# Recognition of a Nocardia WhiB regulator by a minibinder

The starting design was a 63-residue minibinder directed at a WhiB family transcriptional regulator from Nocardia. All structures and effects described here came from a predictive model, not from measurement, and real binding may differ.

Target sequence: MSGTVLPDPTTFPDRACRGVPLDVFFPSRRKPDADARAKAICAGCPRLAACAAWAIPEVLAGRLSYSITAGVPMPPLTGGGVSPRKALREEAAAALAEVVRTARPIRLEGAA

Starting design: HRVVRRLELRKSEDNRLILYVYDSGSIDVDFILNGEVYPQRYPIANFPEELARILYDRVIRPQ

The binder met the target through two strands, a loop and a helix. Its Phe31 and Tyr38, on the strands, rested against target Leu77, while Gln40, Arg41 and Tyr42 hydrogen-bonded along the target's Gly62 to Ser65 loop. Binder Pro43 lay against target Pro9 and Trp54, and the binder's helix covered target Leu22, Phe26 and Tyr66. Each round mutated the best binder so far, called the baseline, and was compared with it.

Round 1. Phe31 to Leu, Asn46 to Arg and Arg58 to Tyr were together predicted to strengthen binding, and became part of the baseline. On the helix, Tyr58 kept arginine's contacts with target Phe26 and Tyr66 and its hydrogen bond to the backbone of target Pro27; a ring plausibly suited these aromatic neighbours. Leu31 only grazed target Leu77, and Arg46 sat near the like charge of target Arg15, so neither offered an obvious gain.

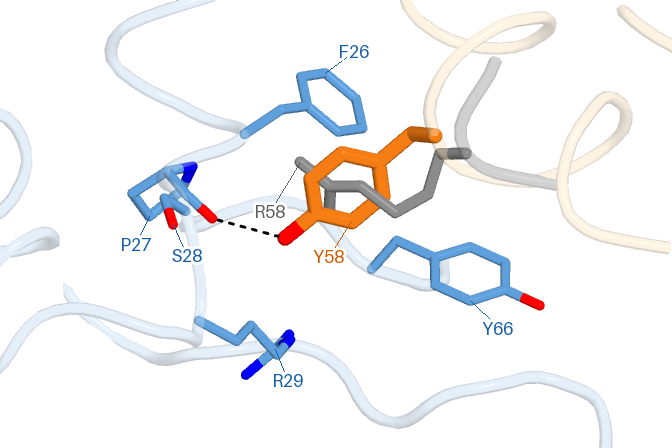
Binder Arg58 to Tyr beside target Phe26, Pro27 and Tyr66, with the old side chain gray, the new one orange and target residues blue. Only one of the repeated predictions is pictured each time, with dashes for its possible hydrogen bonds; only those that persist from model to model count as bonds in the text.

Round 2. With Leu33 to His, Pro39 to Arg and Pro43 to Leu, predicted affinity was far lower, and the baseline stood. The model could not place the variant reliably. Leu33 had touched target Leu77, and Pro43 target Pro9 and Trp54, so a more polar strand residue or a less rigid loop may have disturbed these nonpolar contacts.

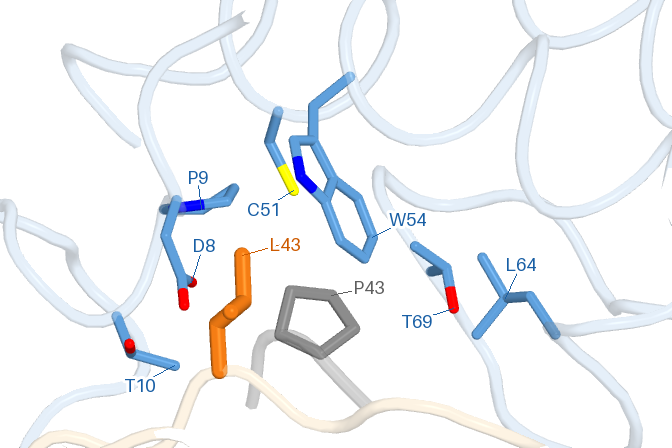
Binder Pro43 to Leu, overlaid on the baseline pose, near target Pro9, Cys51 and Trp54.

Round 3. Ile44 to Phe, Glu50 to Arg and Val59 to Gly were expected to hurt, and were dropped. In the loop, Phe44 reached target Phe26 but left target Cys17. Arg50 formed a salt bridge with target Asp23 but lost glutamate's hydrogen bond to the backbone of target Leu22, and Gly59 scarcely reached target Tyr66. The new charge pair apparently did not repay the losses.

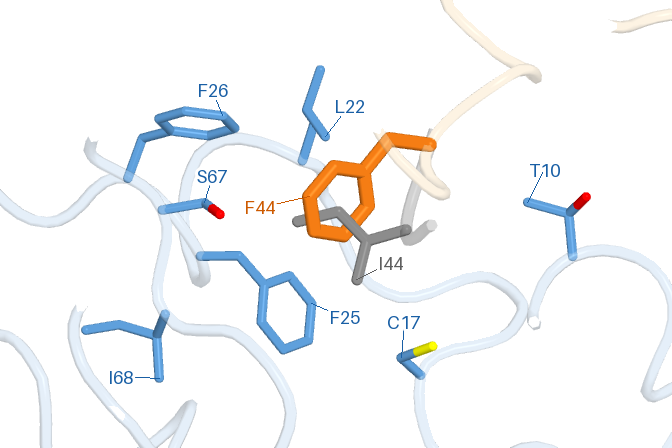
Binder Ile44 to Phe among target Cys17, Leu22, Phe25 and Phe26.

Round 4. Pro39 to Arg, Ala45 to Gly and Phe47 to Asp were predicted to boost binding, and all were carried forward. Their own contacts, marginal or absent before and after, did not explain the gain. Nearby, however, binder Pro43 added contacts with target Cys51 and Thr69, and binder Arg46 with target Thr10, suggesting that the loop had settled more closely.

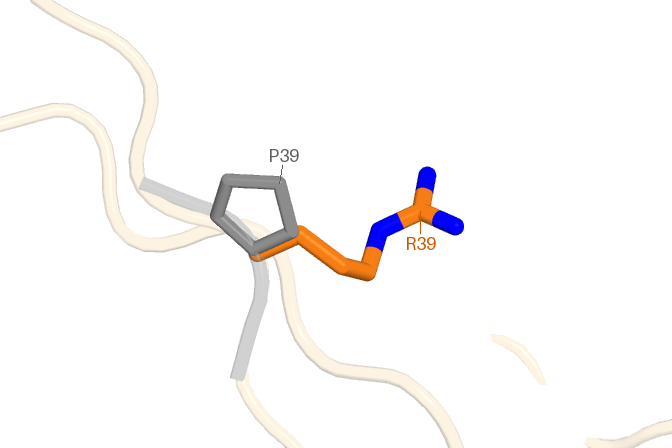
Binder Pro39 to Arg, with no target residue near enough to be drawn.

Round 5. Leu33 to His, Gln40 to Met and Gln63 to Arg were predicted to weaken binding greatly, and were discarded. No dependable pose emerged. The Gln40 side chain had hydrogen-bonded to target Gly62 and Ser65, a role methionine is ill equipped for, and Leu33 had met target Leu77 and Thr78. The binder's terminal Gln63 had hardly been involved.

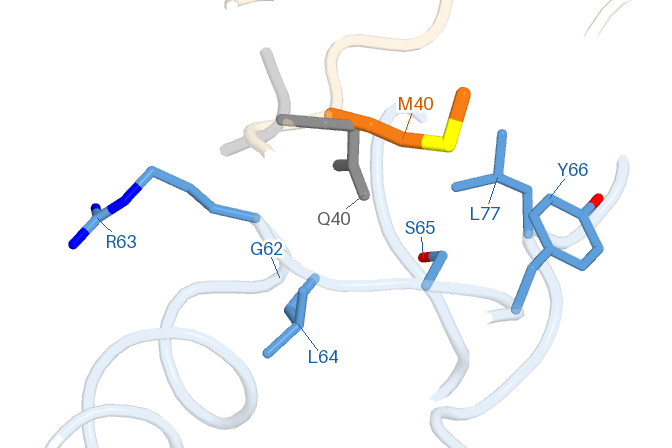
Binder Gln40 to Met beside target Gly62, Arg63 and Ser65.

Round 6. Pro43 to Ala with Glu50 to Pro was expected to hurt badly, and the baseline was retained. The variant's placement was uncertain. Alanine offered less surface than the ring that had fitted among target Pro9, Cys51, Trp54 and Thr69, while proline at position 50 removed the side chain bonded to target Leu22 and may have strained the helix.

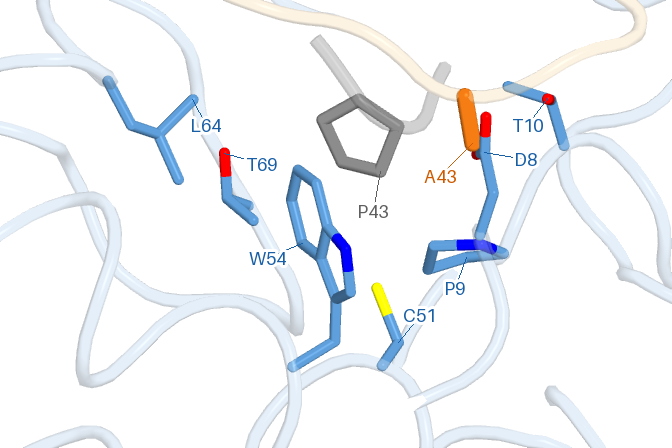
Binder Pro43 to Ala, superimposed on the baseline pose, near target Pro9, Cys51, Trp54 and Thr69.

Round 7. After Tyr38 to Arg, Gln40 to Met and Tyr58 to Arg, predicted affinity was much lower, and none was kept. The binder shifted. Arg38 left target Leu77, Met40 lacked glutamine's hydrogen bonds, and Arg58 bonded to the target backbone but no longer lay against the Phe26 ring. New hydrogen bonds to target Asp8 and Cys17 seemingly could not compensate.

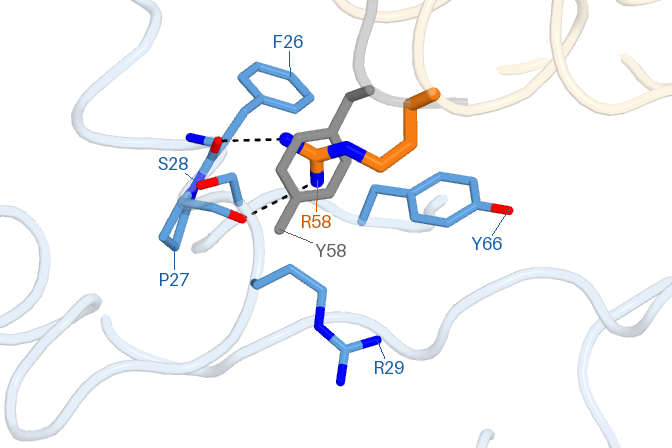
Binder Tyr58 to Arg near target Phe26, Pro27 and Tyr66.

Round 8. Arg41 to Phe, Pro43 to Ala and Ile54 to Val were predicted to diminish binding sharply, and were rejected. In a displaced pose, Phe41 touched target Thr11, having lost the contact with target Trp54 and the backbone pairing with target Arg63. Ala43 held no steady contact, and Val54 had moved away from target Leu22 and Phe26. Any of the three could have prompted the slip.

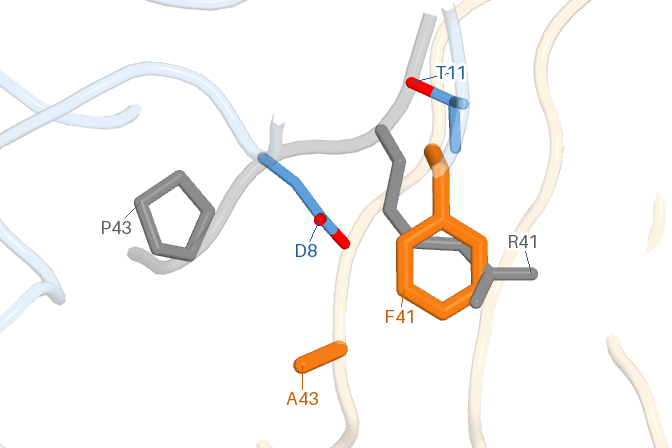
Binder Pro43 to Ala and Arg41 to Phe near target Asp8 and Thr11, with the old binder overlaid on the new pose.

Round 9. Tyr38 to Asn and Ile54 to Thr were predicted to strengthen binding, and the pair entered the baseline. Asn38 still reached target Leu77, and binder Leu31 now rested there too. On the helix, Thr54 kept target Leu22 and Phe26 but withdrew from target Asp23, perhaps sparing that carboxylate a nonpolar neighbour. Binder Tyr58 also gained packing against target Pro27.

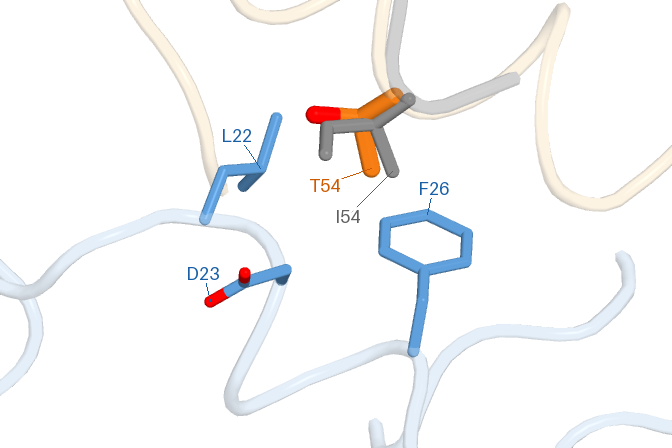
Binder Ile54 to Thr beside target Leu22, Asp23 and Phe26.

Round 10. His1 to Leu, Ile44 to Ala and Tyr58 to Arg were expected to hurt severely, and were set aside. The model found no convincing arrangement. His1 had made no lasting contact, so the likelier causes were shrinking Ile44, which had filled the space by target Cys17, Leu22 and Phe25, and removing the ring that spanned target Phe26, Pro27, Arg29 and Tyr66.

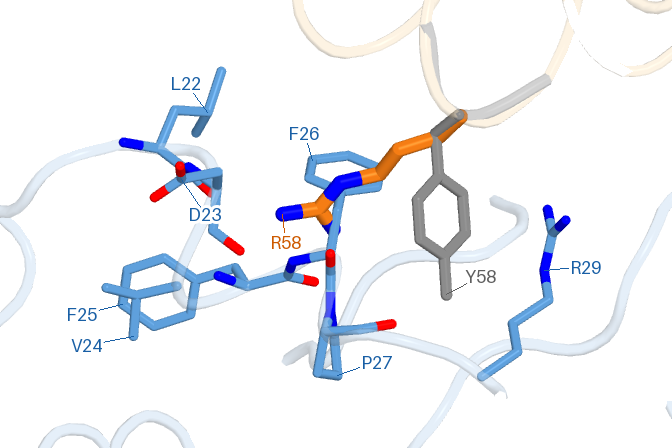
Binder Tyr58 to Arg, overlaid on the baseline pose, near target Phe26, Pro27 and Arg29.

Round 11. Gln40 to Asn, Arg41 to Gln and Glu50 to Gln gave a far lower predicted affinity, leaving the baseline unchanged. The binder adopted a different pose, with Asn40 against target Ala50 and Trp54, Gln41 only brushing that tryptophan, and Gln50 out of steady contact. Asparagine may have been too short to reproduce glutamine's bonds to target Gly62 and Ser65.

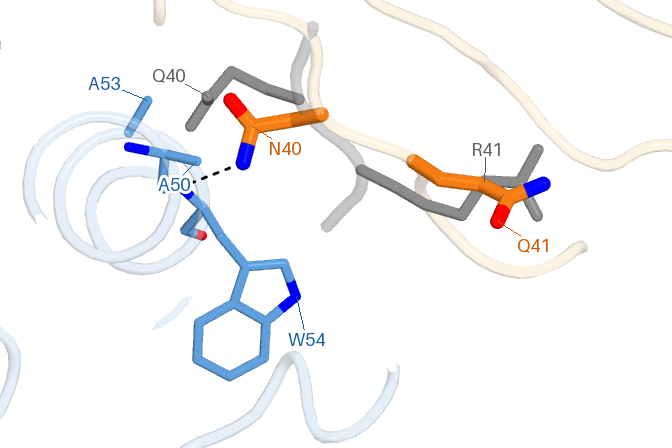
Binder Gln40 to Asn and Arg41 to Gln near target Ala50, Ala53 and Trp54, with the old binder superimposed on the new pose.

Round 12. Leu33 to Met, Pro43 to Ser and Glu50 to Asp were predicted to weaken binding, and were not adopted. Met33 traded target Leu77 for Gly81, and Ser43 kept target Pro9 and Trp54 but lost Cys51 and Thr69. The shorter Asp50 no longer bonded to the backbone of target Leu22. These losses probably outweighed a new hydrogen bond from binder Asn38 to target Ser83.

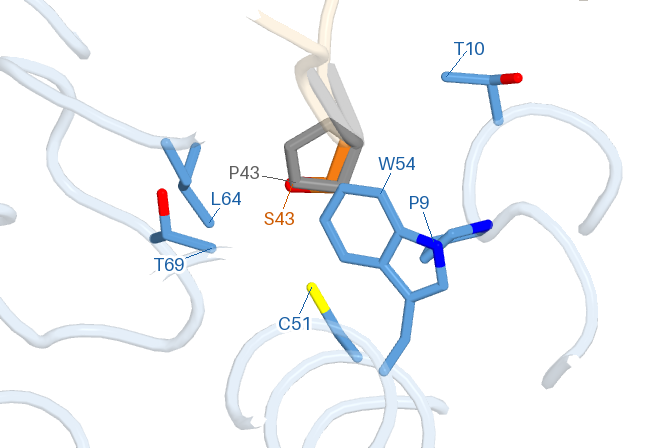
Binder Pro43 to Ser among target Pro9, Cys51, Trp54 and Thr69.

Round 13. Leu31 to Glu, Arg46 to Lys and Val59 to Thr were predicted to diminish binding greatly, and were dropped. Without a trustworthy pose, only the old contacts offered clues. Polar groups had replaced nonpolar ones facing target Leu77 and Tyr66, and lysine may not have reproduced the hydrogen bond from Arg46 to target Thr10.

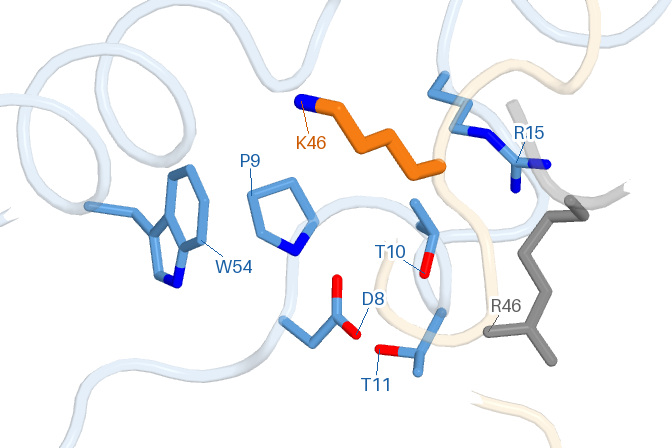
Binder Arg46 to Lys, overlaid on the baseline pose, near target Thr10 and Arg15.

Round 14. For Leu31 to Ala, Thr54 to Ile and Leu55 to Val, predicted affinity was much lower, so the baseline remained. Ala31 lost target Leu77, as did binder Leu33. Ile54 touched target Asp23 again and gave up target Leu22, while Val55 still met target Phe26. Binder Arg46 also lost its bond to target Thr10, suggesting a widespread loosening.

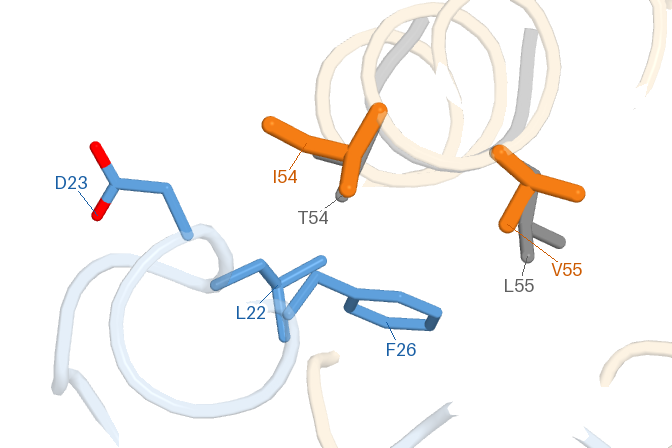
Binder Thr54 to Ile and Leu55 to Val beside target Leu22, Asp23 and Phe26.

Round 15. Leu31 to Ile, Glu50 to Ala and Val59 to Thr were expected to hurt considerably, and were discarded. Ile31 and Thr59 preserved the contacts with target Leu77 and Tyr66, but Ala50 lost the hydrogen bond to target Leu22 and nearly all contact with it. Binder Leu33 left target Leu77, and binder Pro43 left target Cys51 and Thr69, so small changes may have unsettled the wider fit.

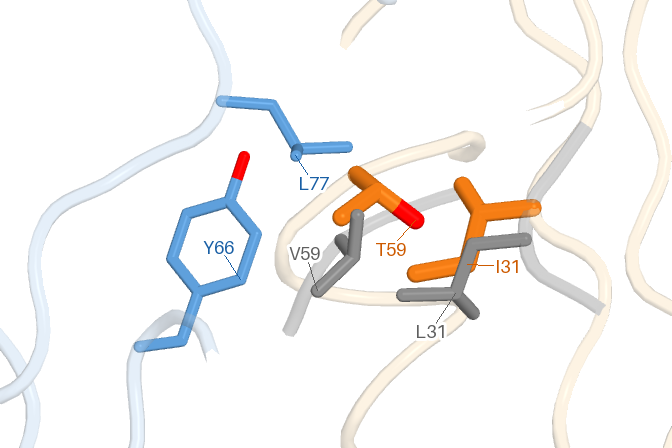
Binder Leu31 to Ile and Val59 to Thr with target Leu77 and Tyr66.

Round 16. Leu33 to Gln, Arg39 to Met and Pro43 to Ser were predicted to weaken binding drastically, and none was retained. The binding mode was unresolved. Arg39 had been peripheral, which made the more plausible cause the polar replacements for Leu33 and Pro43, formerly against target Leu77 and the Trp54 patch.

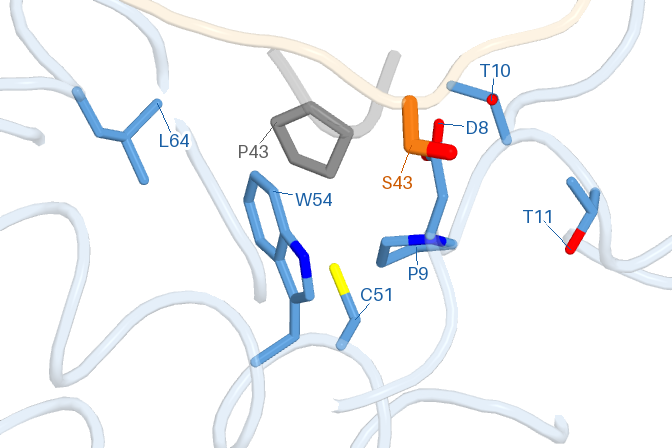
Binder Pro43 to Ser, superimposed on the baseline pose, near target Pro9, Cys51 and Trp54.

Round 17. Arg41 to Tyr, Gly45 to Val and Thr54 to Phe left predicted affinity far lower, and the baseline held. No pose could be assigned with confidence. Arg41 had lain against target Trp54, Gly45 at the fringe of target Leu22, and Thr54 against target Leu22 and Phe26. Rings and a branched side chain may have crowded these sites.

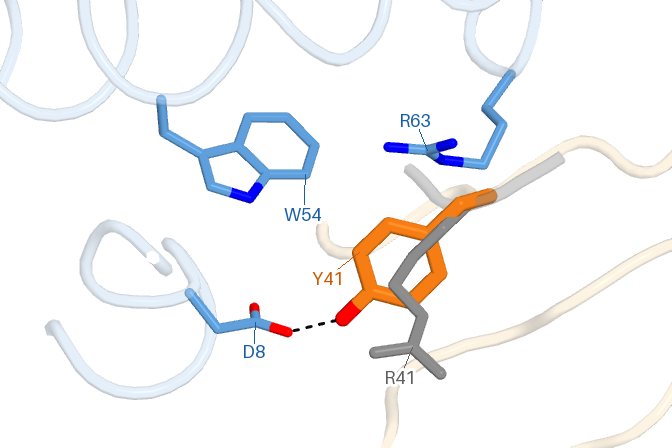
Binder Arg41 to Tyr near target Asp8, Trp54 and Arg63.

Round 18. Arg39 to Asn and Gln40 to Glu were predicted to diminish binding strongly, and were rejected. Asn39 was as peripheral as arginine. Glu40 still bonded to target Ser65 but exchanged the backbone of target Gly62 for that of Leu64. The contacts hardly explained so large a loss, although glutamate, unlike glutamine, cannot donate a side-chain hydrogen bond to a backbone carbonyl.

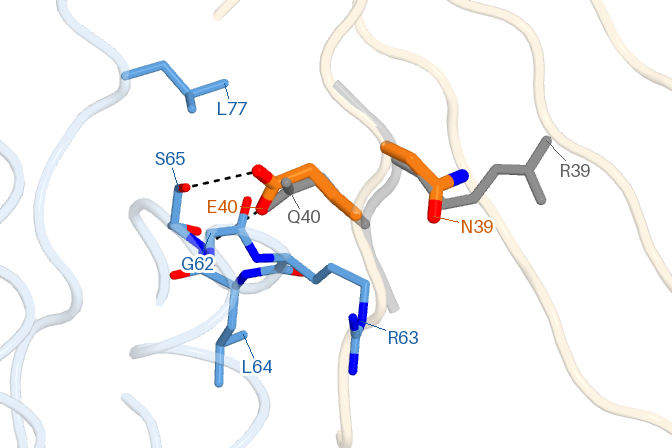
Binder Gln40 to Glu and Arg39 to Asn beside target Gly62, Arg63, Leu64 and Ser65.

The best design was that of round 9, which also carried the mutations of rounds 1 and 4. Its predicted affinity was far higher than that of the starting design, and its interface was modelled with confidence.

Final design: HRVVRRLELRKSEDNRLILYVYDSGSIDVDLILNGEVNRQRYPIGRDPEELARTLYDYVIRPQ

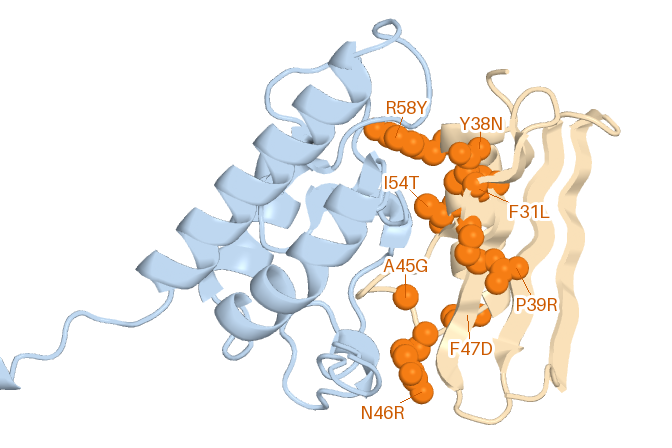
The final complex, with the target pale blue, the binder pale orange and side chains differing from the start as orange spheres.

Because mutations always came in groups, the preferences at single positions remained inferences. At the centre, the predictions favored a binder with glutamine at 40, whose amide bonded to target Gly62 and Ser65, followed by Arg41 pairing with the backbone of target Arg63 and Tyr42 against target Phe26 and Leu64. They favored proline at 43 for the target's Trp54 patch, isoleucine at 44 for target Cys17, Leu22 and Phe25, and arginine at 46 for target Thr10.

On the binder's helix, the favored residues were glutamate at 50, long enough to reach the backbone of target Leu22, a small threonine at 54, and Leu55, Tyr58 and Val59 covering target Phe26 and Tyr66. On the strands, leucines at 31 and 33 joined Asn38 around target Leu77. The predictions argued against replacing binder Gln40, Pro43 or Glu50, even with close relatives, against aromatic rings at 41, and against polar or very small side chains at 31, 33 and 59.